# Side-chain changes in a minibinder against bacterial dihydrofolate reductase

The target is bacterial dihydrofolate reductase: MIISIIVAIAENNAIGKNNQLLWHMPNDLKHFKEITSGRTIVMGRKTFDSVGKPLPKRRNIVVTRQEIEIPGCEVVKSIDEGLALCDGEDEVFIGGGAEIYRQAMDKTDRIYLTIIHKVFDADTFFPEIDYSQWNEVSRERHEPDEKNPLPYSFITLDRR

The starting binder is: DEEEKYLKEAEELSTKLYKKMEKKKKKMSKEIQKALYDVKVERKYDIPNPESIKKLKKLLEEN

A model of the two together, with the target as the first chain:
Amino acid sequence: MIISIIVAIAENNAIGKNNQLLWHMPNDLKHFKEITSGRTIVMGRKTFDSVGKPLPKRRNIVVTRQEIEIPGCEVVKSIDEGLALCDGEDEVFIGGGAEIYRQAMDKTDRIYLTIIHKVFDADTFFPEIDYSQWNEVSRERHEPDEKNPLPYSFITLDRR
Amino acid sequence: DEEEKYLKEAEELSTKLYKKMEKKKKKMSKEIQKALYDVKVERKYDIPNPESIKKLKKLLEEN
């Protein structure tokens, strides 16, 4: 089973600012959908709350220490508990937020990384990537276009 | 299908609103920020919301 992180970051590793829009990049949203559709996604409770309901066409696993039920989701107390539910699956996605990315990093086999080529003021950041542990399998650079105002790159990293 | 049609329309309206705010070089109101953020969430996670289209059309008319 491949354990994958999927994330979009700025040049300064910024990933979020308190449910505010950092960038407007529709092609990154399409990329996320294309990669994760039909698959299992593991997310933290804060990320789930920002969505407000289960992601359609995906198996939803929500990590929280609270003793709760969330209709349409499987609720677990840890990433390891969530991954144990995924036996026999080809690939499982870690969809954030920041704390879940930090806890999952050492368990992760692949990173689907989008870099938005600008620095943003933010309150939430992705952990620094030790690139000596990662092999860059692919990189696809995109220039700005009518709908996507910033340059960006889609990068796939496999753990060495 | 109908869900993808709603999501695509919301994306187009949000792009139009974003560009309009960029041209004005004004700080976006909290209302505009929330509307754009909600459409980002809806598009990223495949959650069609017809109310987002109504809200975006209203904001485009007002701004």

All structures and binding outcomes here are computed predictions, not experimental observations.

## Trial 1: Gln33→Met

Binder Gln33, in helix 2, only grazes target Gln20 and Leu21. Basically, Gln33→Met pushes predicted binding nowhere, so the starting design remains the incumbent, the best so far. Methionine rests more fully against both residues, apparently to little benefit.

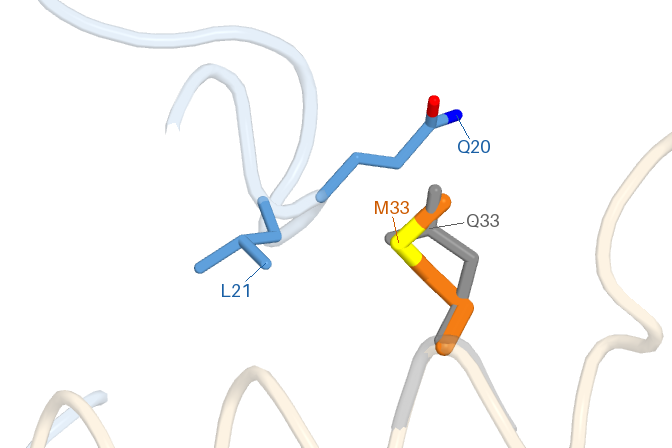
Gln33→Met beside target Gln20 and Leu21, with the old side chain gray, the new one orange and target residues blue. These views use one predicted model apiece and draw its polar contacts as dashes; a bond that most other predictions lack is treated as absent in the text.

## Trial 2: Tyr18→Ala

Binder Tyr18, in helix 1, lies against target Leu21, His24 and Pro149. Introduced into this binder, Tyr18→Ala is a large setback for predicted binding. No reliable bound arrangement emerges, which suggests that the ring is an anchor a methyl group cannot replace.

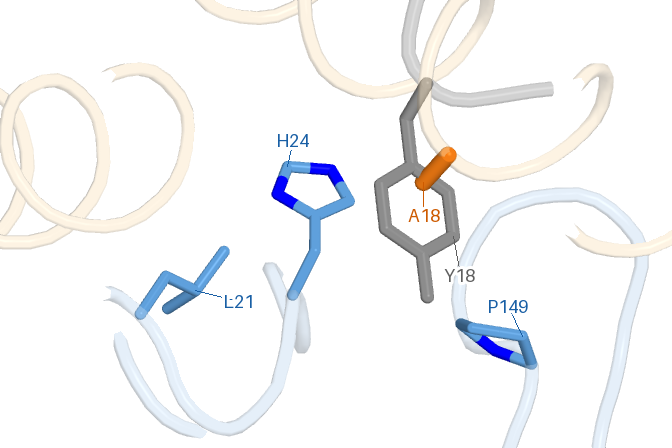
Tyr18→Ala with target Leu21, His24 and Pro149.

## Trial 3: Lys19→Phe

Binder Lys19, in helix 1, leans on target Glu146, forming a salt bridge and a hydrogen bond to its backbone. The Lys19→Phe variant is expected to bind more strongly than the incumbent, and replaces it.

Phenylalanine contacts target Glu146, Lys147 and Pro149, so covering nonpolar surface may be worth more here than an exposed charge pair. Elsewhere, target Lys33 loses both a salt bridge to binder Glu4 and an unfavorable approach to binder Arg43.

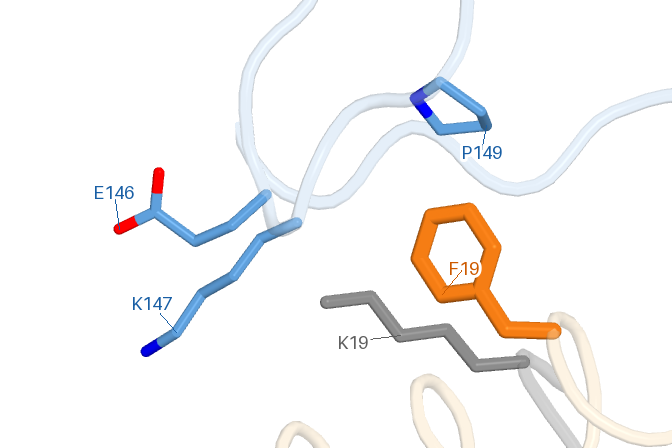
Lys19→Phe with target Glu146, Lys147 and Pro149.

## Trial 4: Arg43→Met

Binder Arg43, in helix 2, touches target Leu29. Benchmarked against the incumbent, the Arg43→Met variant ranks higher for predicted binding and is carried forward.

Methionine keeps that contact, and an uncharged chain probably suits the leucine better. Binder Glu3 also gains salt bridges to target Lys33 and Lys57, while binder Glu11 reaches target Lys147.

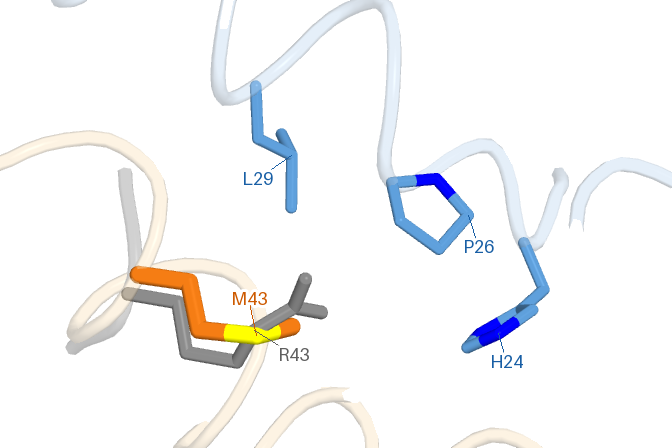
Arg43→Met with target His24, Pro26 and Leu29.

## Trial 5: Tyr18→Ile and Gln33→Met

Binder Tyr18 now contacts target Leu21 and His24, and binder Gln33 hydrogen-bonds to that leucine's backbone. Once Tyr18→Ile and Gln33→Met are made, the modelled interaction is undermined.

Isoleucine retains only target His24. Methionine touches target Gln20 and Leu21 without the hydrogen bond, and binder Glu3 loses its bridge to target Lys33. Either change could be responsible.

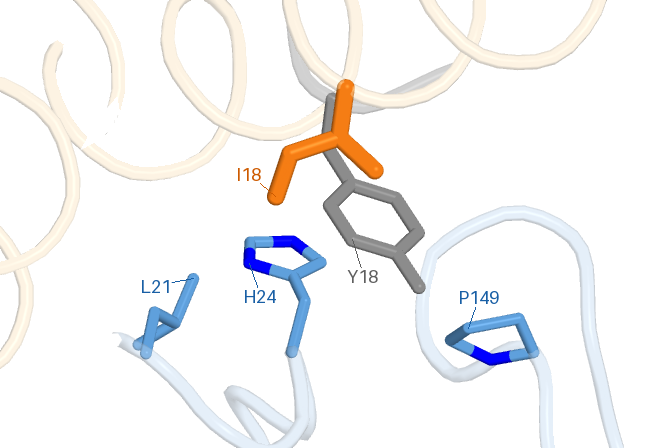
Tyr18→Ile with target Leu21, His24 and Pro149.

## Trial 6: Tyr18→Thr and Leu36→Asp

Binder Tyr18 and Leu36, from different helices, both meet target Leu21, and the tyrosine also meets target His24. Basically, Tyr18→Thr with Leu36→Asp pushes predicted binding sharply downward. The binder cannot be placed with confidence, plausibly because one hydrophobic partner of the leucine shrinks while the other becomes charged.

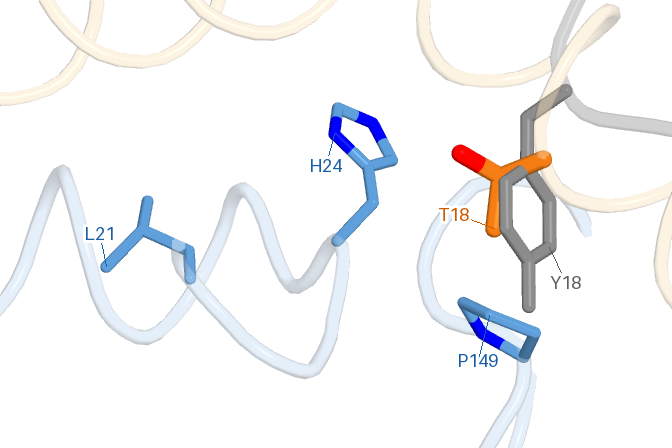
Tyr18→Thr with target Leu21, His24 and Pro149.

## Trial 7: Tyr37→Phe and Lys44→Arg

In helix 2, binder Tyr37 touches target Asn19 and Gln20, hydrogen-bonding to the former, while binder Lys44 lies along target Leu29 and Phe32. Introduced together, Tyr37→Phe and Lys44→Arg are a setback for predicted binding.

Both replacements keep their neighbors, but the hydrogen bond disappears, as does binder Glu3's bridge to target Lys33. Those losses or arginine's bulkier tip could contribute.

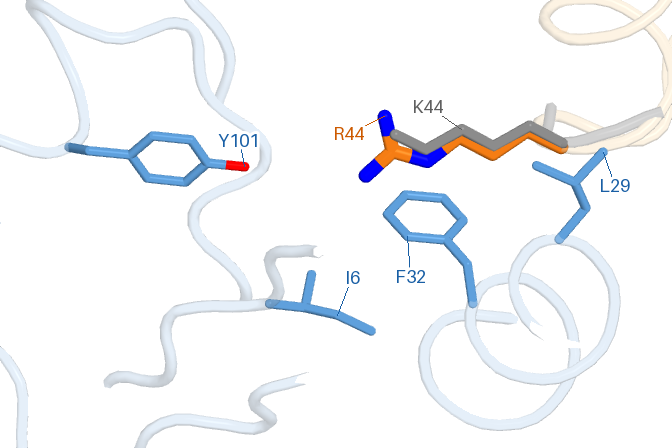
Lys44→Arg with target Ile6, Leu29, Phe32 and Tyr101.

## Trial 8: Tyr18→Asn

The ring of binder Tyr18 spans target Leu21 and His24. The Tyr18→Asn variant is expected to bind far more weakly than the incumbent.

Asparagine reaches only the histidine, and is probably too short and polar to cover the leucine. Binder Phe19 also loses target Pro149, and a new salt bridge from binder Asp46 to target Lys57 does not compensate.

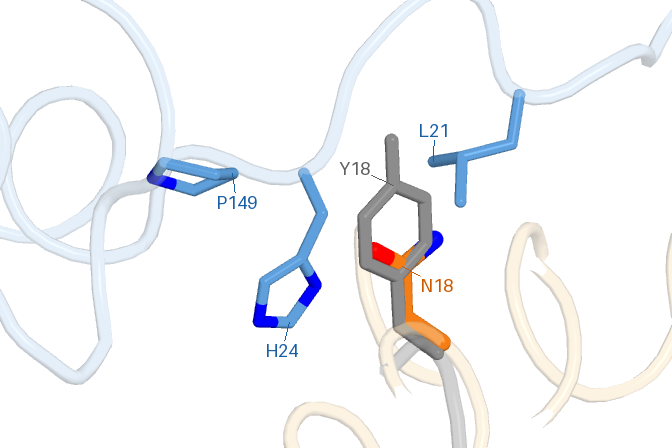
Tyr18→Asn with target Leu21, His24 and Pro149.

## Trial 9: Tyr37→Leu and Asp46→Lys

Binder Tyr37 hydrogen-bonds to target Asn19 and touches Gln20, while Asp46, in the binder loop after helix 2, forms a salt bridge with target Lys33. Benchmarked against the incumbent, Tyr37→Leu with Asp46→Lys ranks lower for predicted binding.

Leucine gives up the hydrogen bond but adds target Leu21. The new lysine sits against target Lys33, which loses its bridges to binder positions 3 and 46. Charge repulsion is a plausible cause, though it is not tested alone.

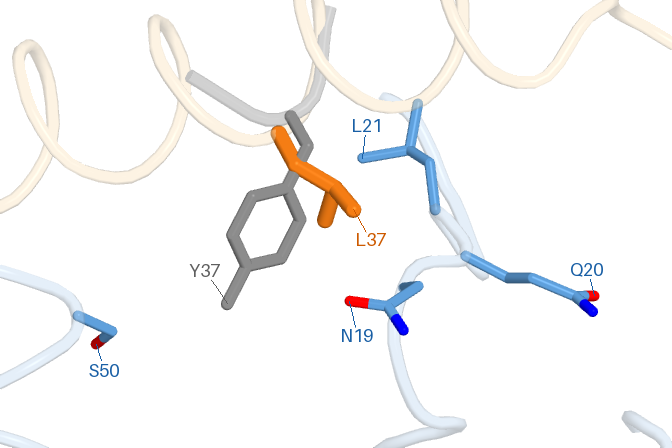
Tyr37→Leu with target Asn19, Gln20, Leu21 and Ser50.

## Trial 10: Val41→Ile and Asp46→Gly

Binder Val41, in helix 2, touches target Val51, and binder Asp46 pairs with target Lys33. Once Val41→Ile and Asp46→Gly are made, the modelled interaction is strengthened, and both are kept.

Isoleucine stays on target Val51, glycine merely brushes target Lys33, Pro56 and Arg58, and binder Ile47 gains contact with that proline. Extra hydrophobic bulk, a more flexible loop or both may outweigh the lost salt bridge.

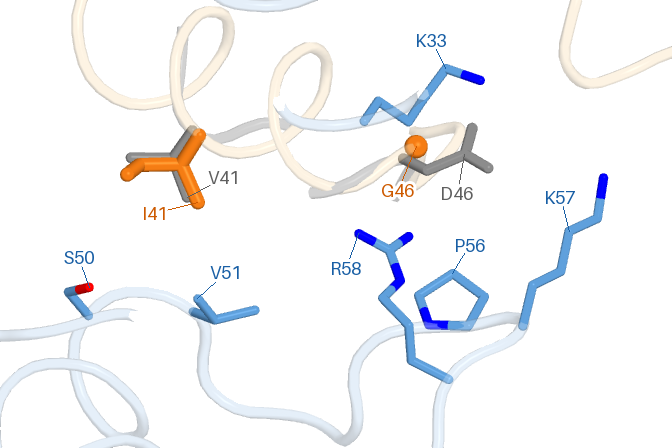
Asp46→Gly and Val41→Ile with target Lys33, Val51, Pro56 and Arg58.

## Trial 11: Tyr37→Met and Lys40→Gln

In helix 2, binder Tyr37 now simply rests on target Asn19 and Gln20, and binder Lys40 on target Leu21 and Leu29. Basically, Tyr37→Met with Lys40→Gln pushes predicted binding upward, giving a new incumbent.

Methionine keeps the tyrosine's neighbors and adds target Leu21, which binder Met28 also reaches. Glutamine retains target Leu29 and hydrogen-bonds to the backbone of target Trp23. A neutral amide probably suits these nonpolar surroundings better than a charge, but the two changes' contributions cannot be separated.

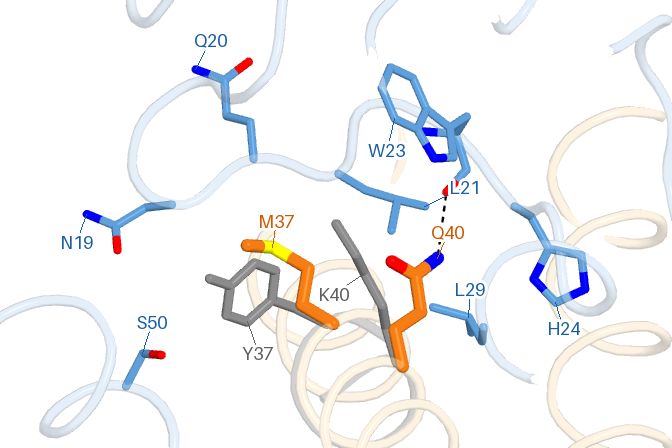
Tyr37→Met and Lys40→Gln with target Asn19, Gln20, Leu21, Trp23 and Leu29.

## Trial 12: Met37→Ile

Binder Met37 runs along target Asn19, Gln20 and Leu21. Introduced into this binder, Met37→Ile is neutral for predicted binding and is not adopted. Isoleucine loses only the asparagine, suggesting that this contact is dispensable.

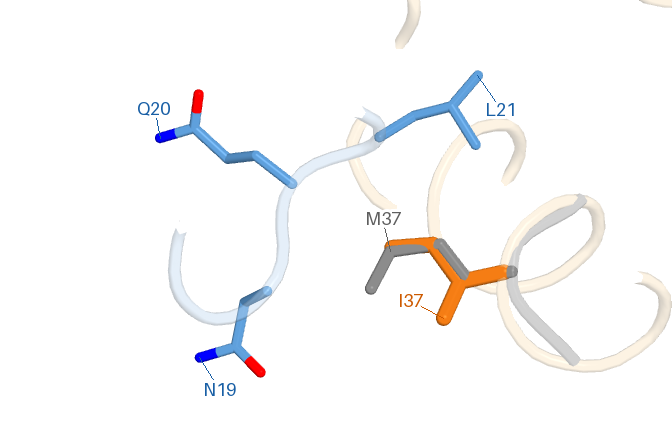
Met37→Ile with target Asn19, Gln20 and Leu21.

## Trial 13: Tyr18→Arg

Binder Tyr18 still covers target Leu21 and His24. The Tyr18→Arg variant is predicted to bind much more weakly than the incumbent.

Arginine holds only the histidine. Target Leu21 also loses its contact with binder Met28 and its hydrogen bond with binder Gln33, so a long, charged chain seems a poor stand-in for the ring.

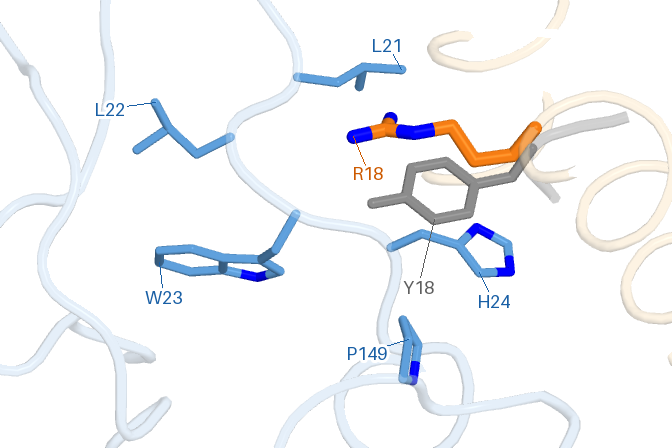
Tyr18→Arg with target Leu21, Trp23, His24 and Pro149.

## Trial 14: Glu11→Trp and Gln40→Ile

Binder Glu11, in helix 1, touches target Pro26 and Lys147 and bridges to target Lys30. Binder Gln40 meets target Leu29 and hydrogen-bonds to the Trp23 backbone. Benchmarked against the incumbent, Glu11→Trp with Gln40→Ile ranks far lower for predicted binding.

There is no dependable complex to inspect. Neither replacement can reproduce the polar link it removes, which may explain the drop.

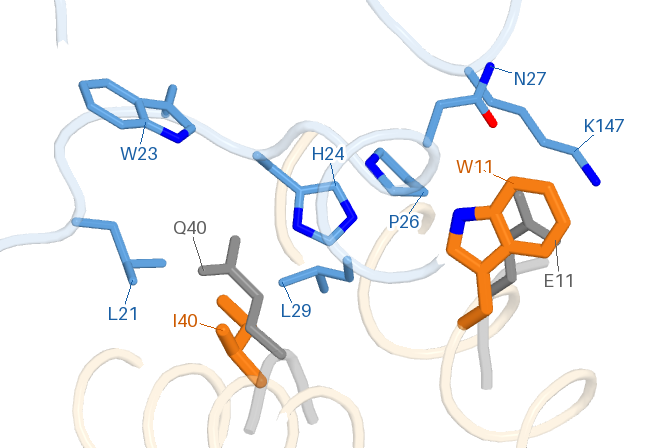
Glu11→Trp and Gln40→Ile with target Trp23, Pro26, Leu29 and Lys147.

## Trial 15: Glu12→Ala

Binder Glu12, in helix 1, just skims target Lys147. Once Glu12→Ala is made, the modelled interaction is preserved, and the incumbent stays. Alanine makes no lasting contact, while binder Glu11 forms a salt bridge with that lysine. Position 12 looks peripheral.

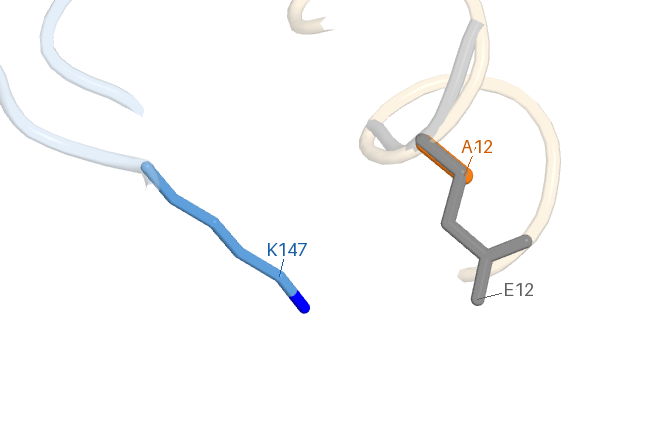
Glu12→Ala with target Lys147.

## Trial 16: Glu11→Arg and Tyr18→Asn

Binder Glu11 pairs with target Lys30 and touches Pro26 and Lys147, while binder Tyr18 meets target Leu21 and His24. Basically, Glu11→Arg with Tyr18→Asn pushes predicted binding steeply downward.

The binder's placement becomes uncertain. Arginine might repel the lysines, but Tyr18→Asn is already very damaging alone and could account for the result.

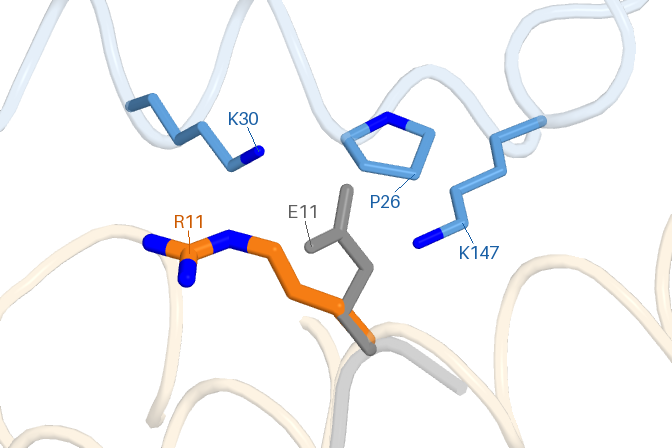
Glu11→Arg, laid onto the earlier design's pose, with target Pro26, Lys30 and Lys147.

## Trial 17: Gln40→His

Binder Gln40 hydrogen-bonds to the target's Trp23 backbone and touches its Leu29. Introduced into this binder, Gln40→His is a setback for predicted binding.

Histidine contacts target Leu21 and Leu29 but lacks the hydrogen bond, and binder Tyr18, Met28 and Leu36 all lose target Leu21. The rigid ring may disrupt that cluster.

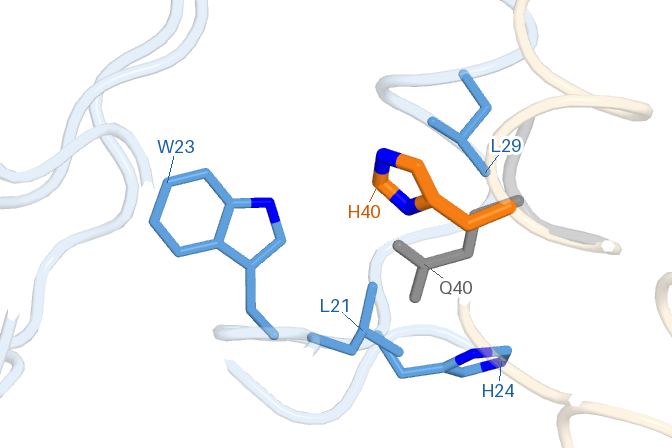
Gln40→His with target Leu21, Trp23, His24 and Leu29.

## Trial 18: Glu12→Gln and Tyr18→Phe

Binder Glu12 grazes target Lys147, and binder Tyr18 rests on target Leu21 and His24. The variant with Glu12→Gln and Tyr18→Phe is expected to bind on par with the incumbent, which is retained.

Glutamine finds no steady partner, and binder Glu11 again bridges to target Lys147. Phenylalanine keeps both of tyrosine's contacts, suggesting that the ring matters more than the hydroxyl.

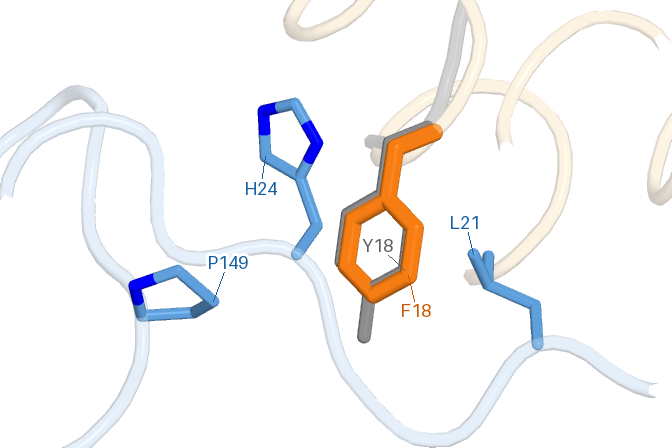
Tyr18→Phe with target Leu21, His24 and Pro149.

## Trial 19: Glu3→Arg and Tyr18→Gln

Binder Glu3, early in helix 1, bridges to target Lys33 and Lys57, while binder Tyr18 contacts target Leu21 and His24. Benchmarked against the incumbent, Glu3→Arg with Tyr18→Gln ranks far lower for predicted binding. No trustworthy complex results, and the charge reversal, the missing ring or both could be to blame.

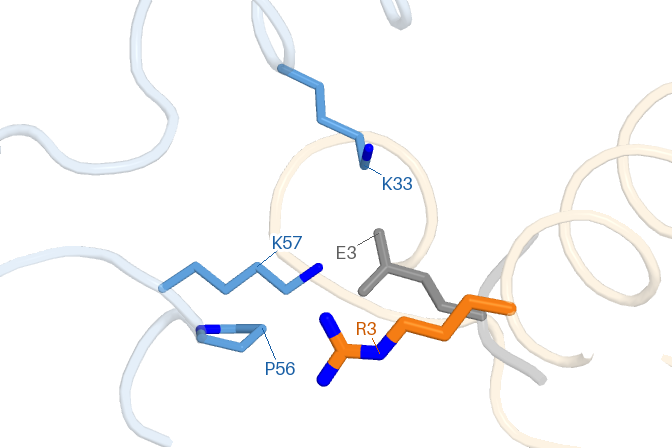
Glu3→Arg, laid onto the earlier design's pose, with target Lys33, Pro56 and Lys57.

## What this target wants from a binder

The best design carries Lys19→Phe, Tyr37→Met, Lys40→Gln, Val41→Ile, Arg43→Met and Asp46→Gly. It has a confidently modelled interface and ranks far above the start for predicted binding.

Its sequence is: DEEEKYLKEAEELSTKLYFKMEKKKKKMSKEIQKALMDVQIEMKYGIPNPESIKKLKKLLEEN

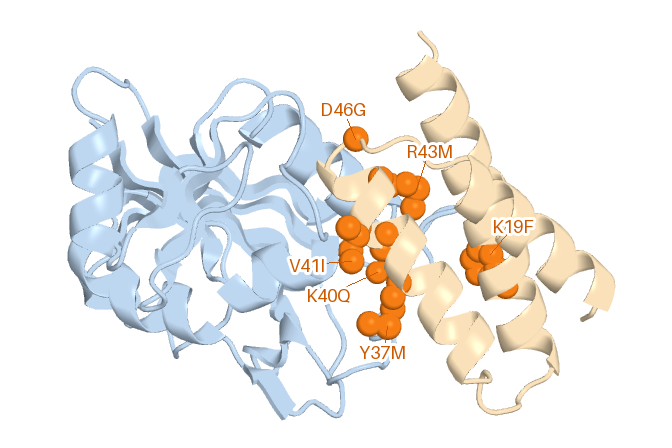
The final complex, with the target pale blue, the binder pale orange and side chains that differ from the start as orange spheres.

Most clearly, the predictions favor an aromatic ring, tyrosine or phenylalanine, at binder position 18 against target Leu21 and His24. Nonpolar side chains at binder positions 28, 36 and 37 surround the same leucine, with methionine and isoleucine serving about equally at 37. Single changes also support binder Phe19 near target Pro149, binder Met43 on target Leu29, and glutamine over histidine at binder position 40, where it reaches the target's Trp23 backbone.

Binder Ile41 and Gly46 are favored as a pair. Binder Lys44 and Tyr45 cover target Phe32, and binder Glu3 and Glu11 complement target lysines, though none of these is tested alone. Binder position 12 appears tolerant.

The predictions argue against small, aliphatic, amide or charged replacements for the ring at binder position 18, and against disturbing the cluster around target Leu21. More tentatively, since the evidence comes from paired changes, they disfavor positive charges at binder positions 3, 11 and 46, which face the target's lysines.